On bacterial large ribosomal subunit protein bL21, the binder covers a patch of largely hydrophobic strand residues and the loops beside them. The binder is a helical miniprotein of 79 residues.

Target sequence: MYAIIKTGGKQYKVEEKDSIFVEKLDAQAGDTVTFDDVILVSDGSSVKVGDPVVKGASVTAKVEKQGKNKKVVTYKYKPKKHSHTKTGHRQPYTKVTIDAIKG

Starting binder: SEYMRMRREFRRLMKELLEAVREGRRRRAEALMERIIIVALKMDDAYNLTHFVDLVIRFKRGASVRMLASIIEDMIRQQ

The predicted pose of the binder on its target:
């Protein structure tokens, strides 16, 4: 069972038991979250595509952790002493594990 | 490889889709879109899958032939 979910302005192809890194969610580790913006569901043989969402479809996931990606920009000419915040272009994310796909 | 065989199939179906869209063959375009999604799922190619699903949604919502053809052409070029 596959799905495409849309969250935080991005799309993710998921299967049950997948771990993915999504745009930050307002949730704590151990929480269960539900993604209702499901734009595709498939069992591998047939496909439902949303208009723009697949009605009645949902994906549940467990929040594993909150975090930030590594720095992606080292835009500095002379680093100021001991300030690490001037290079903080790390993107917040939420790691989730997919529990169930309903569609 | 199996992946390369599926990538050639994806590209072939995309070219057929372009032709169907340009010729206004809506039922054929719909059938091709379903086949293309299944191939993209088997390839485990999230990039092509998500971009193609966006195209399908635009088609469902009445996007012009010109817009659809342009998107399909761009996707073919990226293969």

All structures here, and all verdicts on whether binding rises, falls or holds, are computed rather than measured. Each round makes substitutions in the parent sequence, meaning the best binder so far.

## Round 1: p.Glu34Asp and p.Ile57Arg

In the starting binder, Glu34 on helix 2 grazes target Ser46 and Val47, while Ile57 on helix 3 brushes target Ile39, Val49, Gly50 and Pro52. Together, p.Glu34Asp and p.Ile57Arg are expected to improve binding.

Asp34 rests against target Val47, and Arg57 lies along target Asp51, hydrogen-bonding to the backbone of Gly50 and Pro52. Arginine plausibly suits this loop's exposed carbonyls, but neither substitution is tested alone. Other contacts shift too: binder Leu41 gains a backbone hydrogen bond to target Lys13, while binder Asp54 loses its bond to target Gln11. Both substitutions are carried forward.

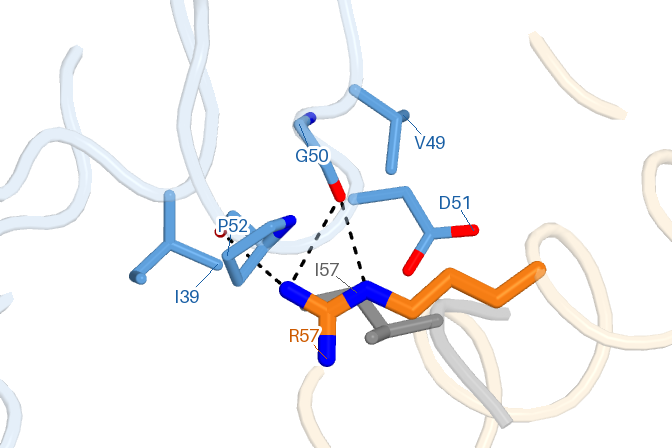
The p.Ile57Arg site, with the old side chain gray, the new one orange, and target Ile39, Val49, Gly50, Asp51 and Pro52 blue. Only one of the repeated predictions is pictured each time, with dashes for its possible hydrogen bonds; some don't hold up in repeat predictions, and the text doesn't count them.

## Round 2: p.Leu41Arg

Binder Leu41, on helix 2, sits against target Tyr2 and Lys13. The modelled complex with the p.Leu41Arg variant is far weaker than with the parent sequence. No reliable pose emerges; a positive charge may be unwelcome beside the target's lysine.

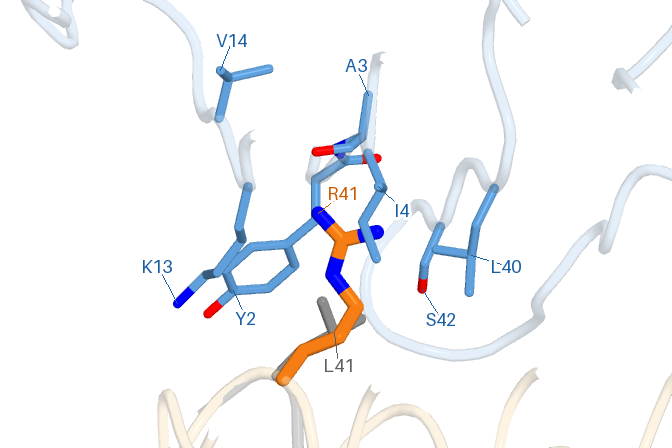
The p.Leu41Arg variant overlaid on the parent pose, near target Tyr2, Ile4, Lys13 and Leu40.

## Round 3: p.Ile37Leu

Binder Ile37, on helix 2, nestles against target Leu40 and Val47. Under p.Ile37Leu, predicted affinity drops sharply. The binder's placement becomes uncertain. Leucine matches isoleucine in size, so the position of the branch probably matters.

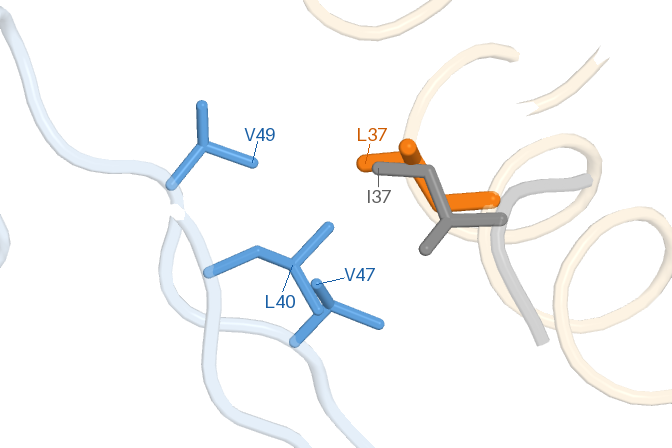
The p.Ile37Leu site with target Leu40, Val47 and Val49.

## Round 4: p.Ile38Thr

Next along helix 2, Ile38 covers target Gly44, Ser45 and Val47. The p.Ile38Thr substitution is expected to weaken binding greatly. Its contacts cannot be assigned, but the smaller, polar threonine likely offers this turn too little hydrophobic surface.

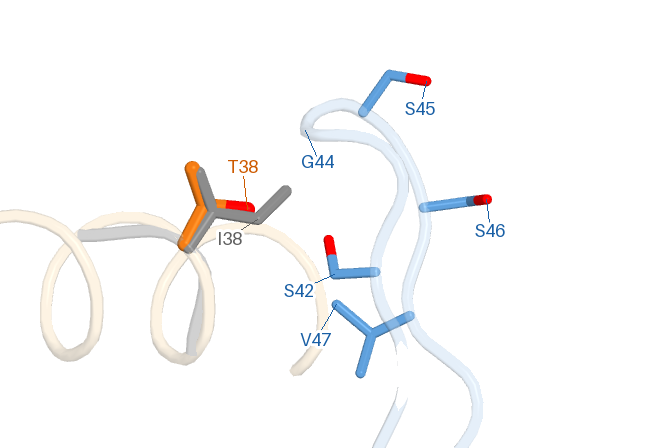
The p.Ile38Thr variant overlaid on the parent pose, near target Gly44, Ser45, Ser46 and Val47.

## Round 5: p.Leu49Arg and p.Arg61Pro

On binder helix 3, Leu49 touches target Ile4 and Arg61 forms a salt bridge with target Asp51. The variant carrying p.Leu49Arg and p.Arg61Pro is predicted to bind far less tightly than the parent sequence.

It finds no dependable orientation. Either change could be responsible: arginine brings charge to a hydrophobic contact, while proline removes the salt bridge and may distort the helix.

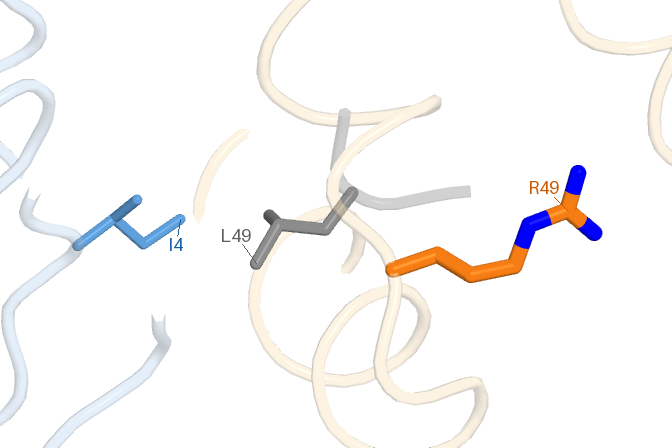
The p.Leu49Arg site overlaid on the parent pose, beside target Ile4.

## Round 6: p.Val53Ile

Binder Val53, on helix 3, only just reaches target Ile39, Leu40 and Val49. Under p.Val53Ile, computed affinity moves upward. Ile53 settles against target Leu40, its extra carbon apparently closing a gap while preserving valine's branching. The substitution joins the parent sequence.

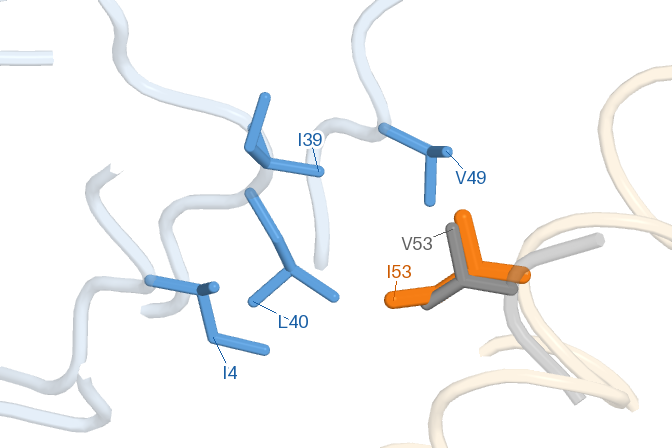
The p.Val53Ile site with target Ile4, Ile39, Leu40 and Val49.

## Round 7: p.Leu41Ala

The p.Leu41Ala substitution trims the binder leucine that meets target Tyr2 and Lys13. It is expected to weaken binding severely, and leaves no trustworthy pose. Taken with the arginine variant, this suggests that the site needs both bulk and hydrophobicity.

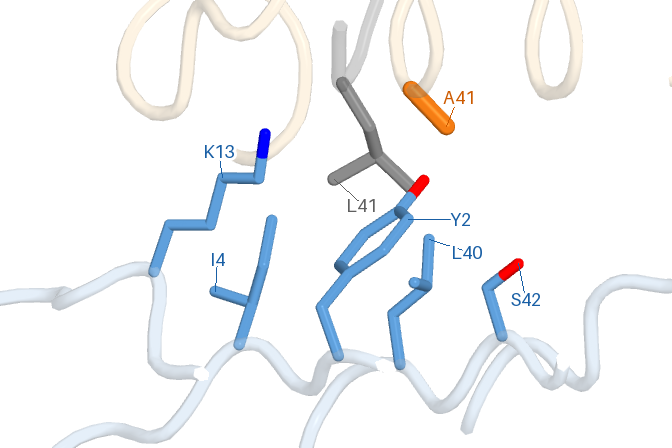
The p.Leu41Ala site with target Tyr2, Ile4, Lys13 and Leu40.

## Round 8: p.Asp34Leu

Binder Asp34 leans on target Val47. The modelled complex with the p.Asp34Leu variant is much less tight than with the parent sequence, and its geometry is unresolved. Although valine is hydrophobic, the backbone and serines around it may prefer a polar neighbour.

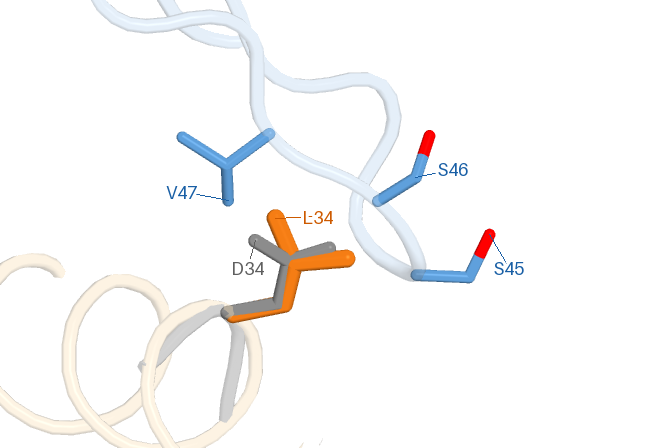
The p.Asp34Leu variant overlaid on the parent pose, near target Ser45, Ser46 and Val47.

## Round 9: p.Asp34Lys and p.Val56Ala

Binder Asp34 contacts target Val47, and Val56 on helix 3 contacts target Val49. Under p.Asp34Lys with p.Val56Ala, predicted affinity falls steeply. No convincing arrangement appears. The long, oppositely charged lysine, the reduced bulk of alanine, or both could be the cause.

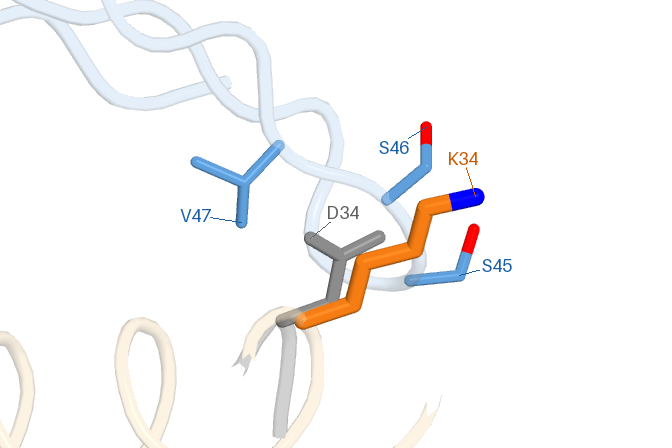
The p.Asp34Lys site overlaid on the parent pose, near target Ser45, Ser46 and Val47.

## Round 10: p.Ile37Phe

With p.Ile37Phe, an aromatic ring replaces the binder isoleucine facing target Leu40 and Val47. Binding is expected to suffer greatly, and the binder cannot be placed with confidence. Since leucine also fares badly, the site seems to select for isoleucine's shape.

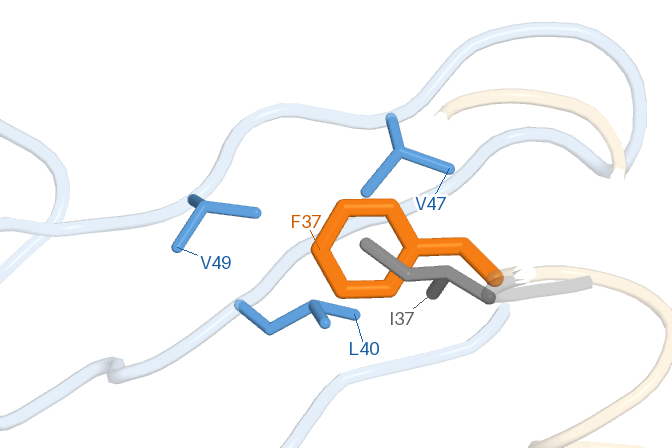
The p.Ile37Phe variant overlaid on the parent pose, near target Leu40, Val47 and Val49.

## Round 11: p.Asp34Gln

Here p.Asp34Gln exchanges the binder aspartate beside target Val47 for a longer, neutral amide. The variant is predicted to bind less tightly than the parent sequence.

Gln34 still touches target Val47 and adds a hydrogen bond to its backbone, so the contacts do not explain the decline.

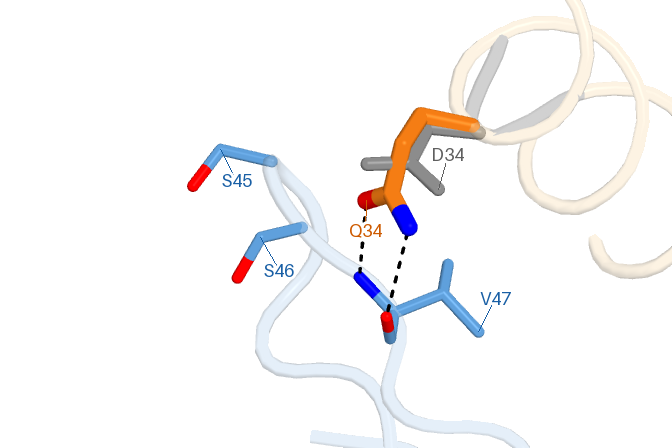
The p.Asp34Gln site, with the old binder overlaid on the new pose, near target Ser45, Ser46 and Val47.

## Round 12: p.Arg61Asn

Binder Arg61 pairs with target Asp51. Under p.Arg61Asn, computed affinity moves far downward, and the pose is doubtful. Short, neutral asparagine cannot form a salt bridge, so this single change suggests that the charge pair matters.

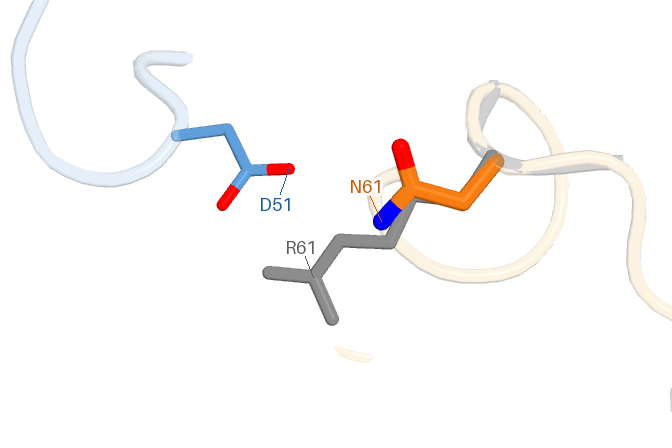
The p.Arg61Asn variant overlaid on the parent pose, beside target Asp51.

## Round 13: p.Val39Leu

Binder Val39, on helix 2, makes no consistent contact with the target. The p.Val39Leu substitution is expected to improve binding.

Leu39 has no lasting target contact either, but binder Asp34 gains a hydrogen bond to the backbone of target Val47, and binder Ile38 now reaches target Ser46. Leucine may act indirectly, stabilizing the helix or adjusting how it sits. It is carried forward.

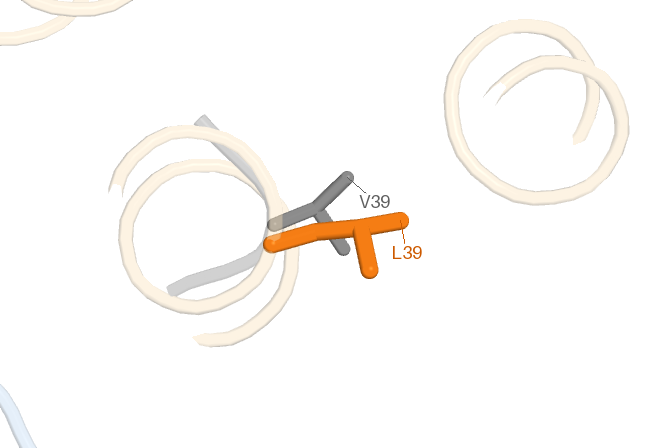
The p.Val39Leu site, with no target residue close enough to draw.

## Round 14: p.Asp44Leu

Binder Asp44, in the loop between helices 2 and 3, forms a salt bridge with target Lys13. The modelled complex with the p.Asp44Leu variant is far weaker than with the parent sequence. Leu44 still touches the lysine, but nonpolar contact apparently cannot replace the charge attraction.

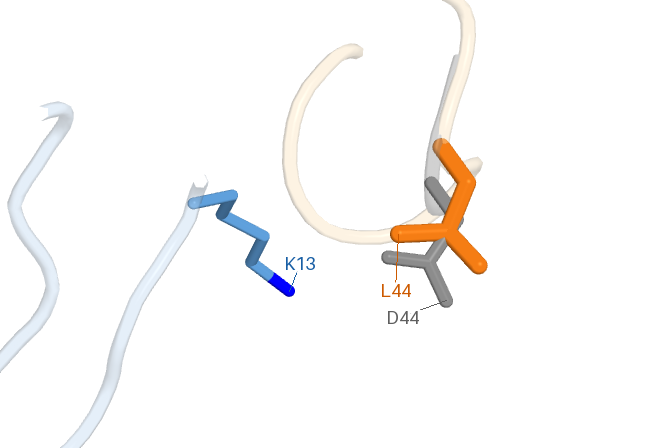
The p.Asp44Leu site with target Lys13.

## Round 15: p.Ile53Tyr and p.Arg57Tyr

Binder Ile53 presses on target Leu40, while binder Arg57 engages the target loop from Gly50 to Pro52. Together, p.Ile53Tyr and p.Arg57Tyr are expected to weaken binding drastically.

No credible pose remains. Tyr53 may crowd the strand and Tyr57 may forfeit arginine's hydrogen bonds, but their effects cannot be separated.

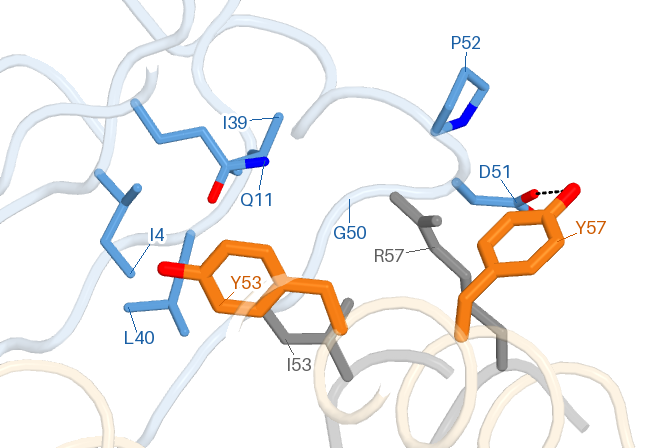
The p.Arg57Tyr and p.Ile53Tyr sites with target Ile39, Leu40, Gly50, Asp51 and Pro52.

## Round 16: p.Lys60Tyr

Binder Lys60, on helix 3, skims target Val49. The p.Lys60Tyr variant is predicted to bind much less tightly than the parent sequence, with no reliable placement. So light a contact does not explain the loss, though ring bulk or the missing positive charge might contribute.

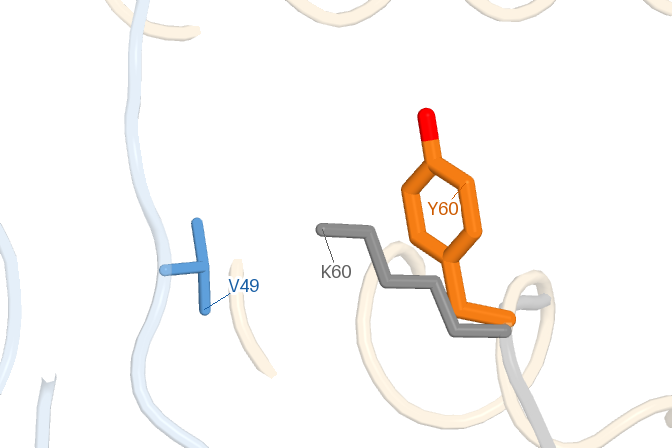
The p.Lys60Tyr variant overlaid on the parent pose, beside target Val49.

## Round 17: p.Asp34Gln

With Leu39 in the parent sequence, binder Asp34 both touches target Val47 and hydrogen-bonds to its backbone. Under p.Asp34Gln in this setting, predicted affinity moves downward.

Gln34 keeps those interactions and binder Leu41 additionally meets target Leu40, so the contacts again offer no explanation. A preference for a short, acidic side chain would fit all the variants tried here.

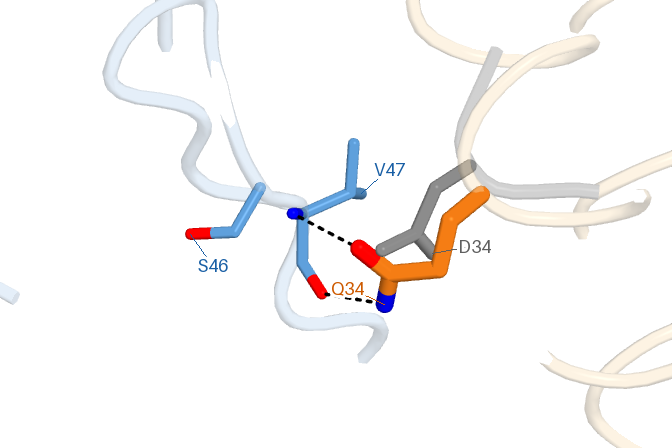
The p.Asp34Gln site with target Ser46 and Val47.

## What the predictions favor

The best design carries p.Glu34Asp, p.Val39Leu, p.Val53Ile and p.Ile57Arg, and is predicted to bind far better than the starting binder, with a confidently modelled interface.

Final binder: SEYMRMRREFRRLMKELLEAVREGRRRRAEALMDRIIILALKMDDAYNLTHFIDLVRRFKRGASVRMLASIIEDMIRQQ

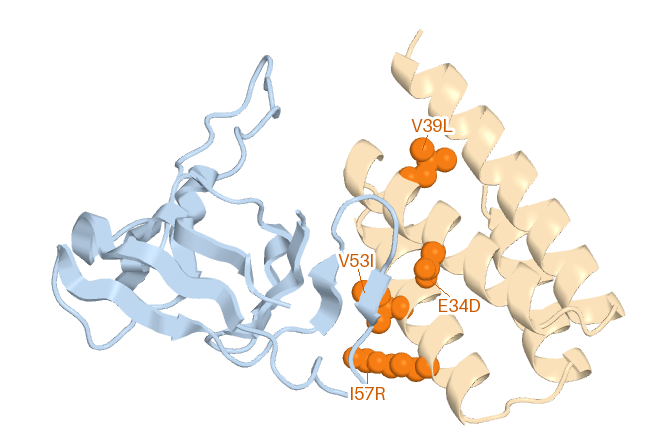
The whole final complex, with the target pale blue, the binder pale orange and the side chains that differ from the start as orange spheres.

The predictions favor closely fitted aliphatic side chains on the binder: Ile37 and Ile38 at target Val47 and the preceding loop, Leu41 at target Tyr2 and Lys13, and Ile53 at target Leu40. Binder Leu49 and Val56 extend this patch to target Ile4 and Val49, though neither is varied alone. Leucine at binder position 39 appears to help indirectly.

Around this patch, the favored binder residues are charged. Asp44 and Arg61 pair with target Lys13 and Asp51, while Asp34 and Arg57 hydrogen-bond to the target backbone.

The predictions argue against reshaping binder Ile37, shrinking or adding polarity to the hydrophobic contacts, neutralizing either salt bridge, or replacing Asp34 with a longer or nonpolar residue. Aromatic rings also warrant caution at binder positions 37 and 60, and at 53 and 57 in combination.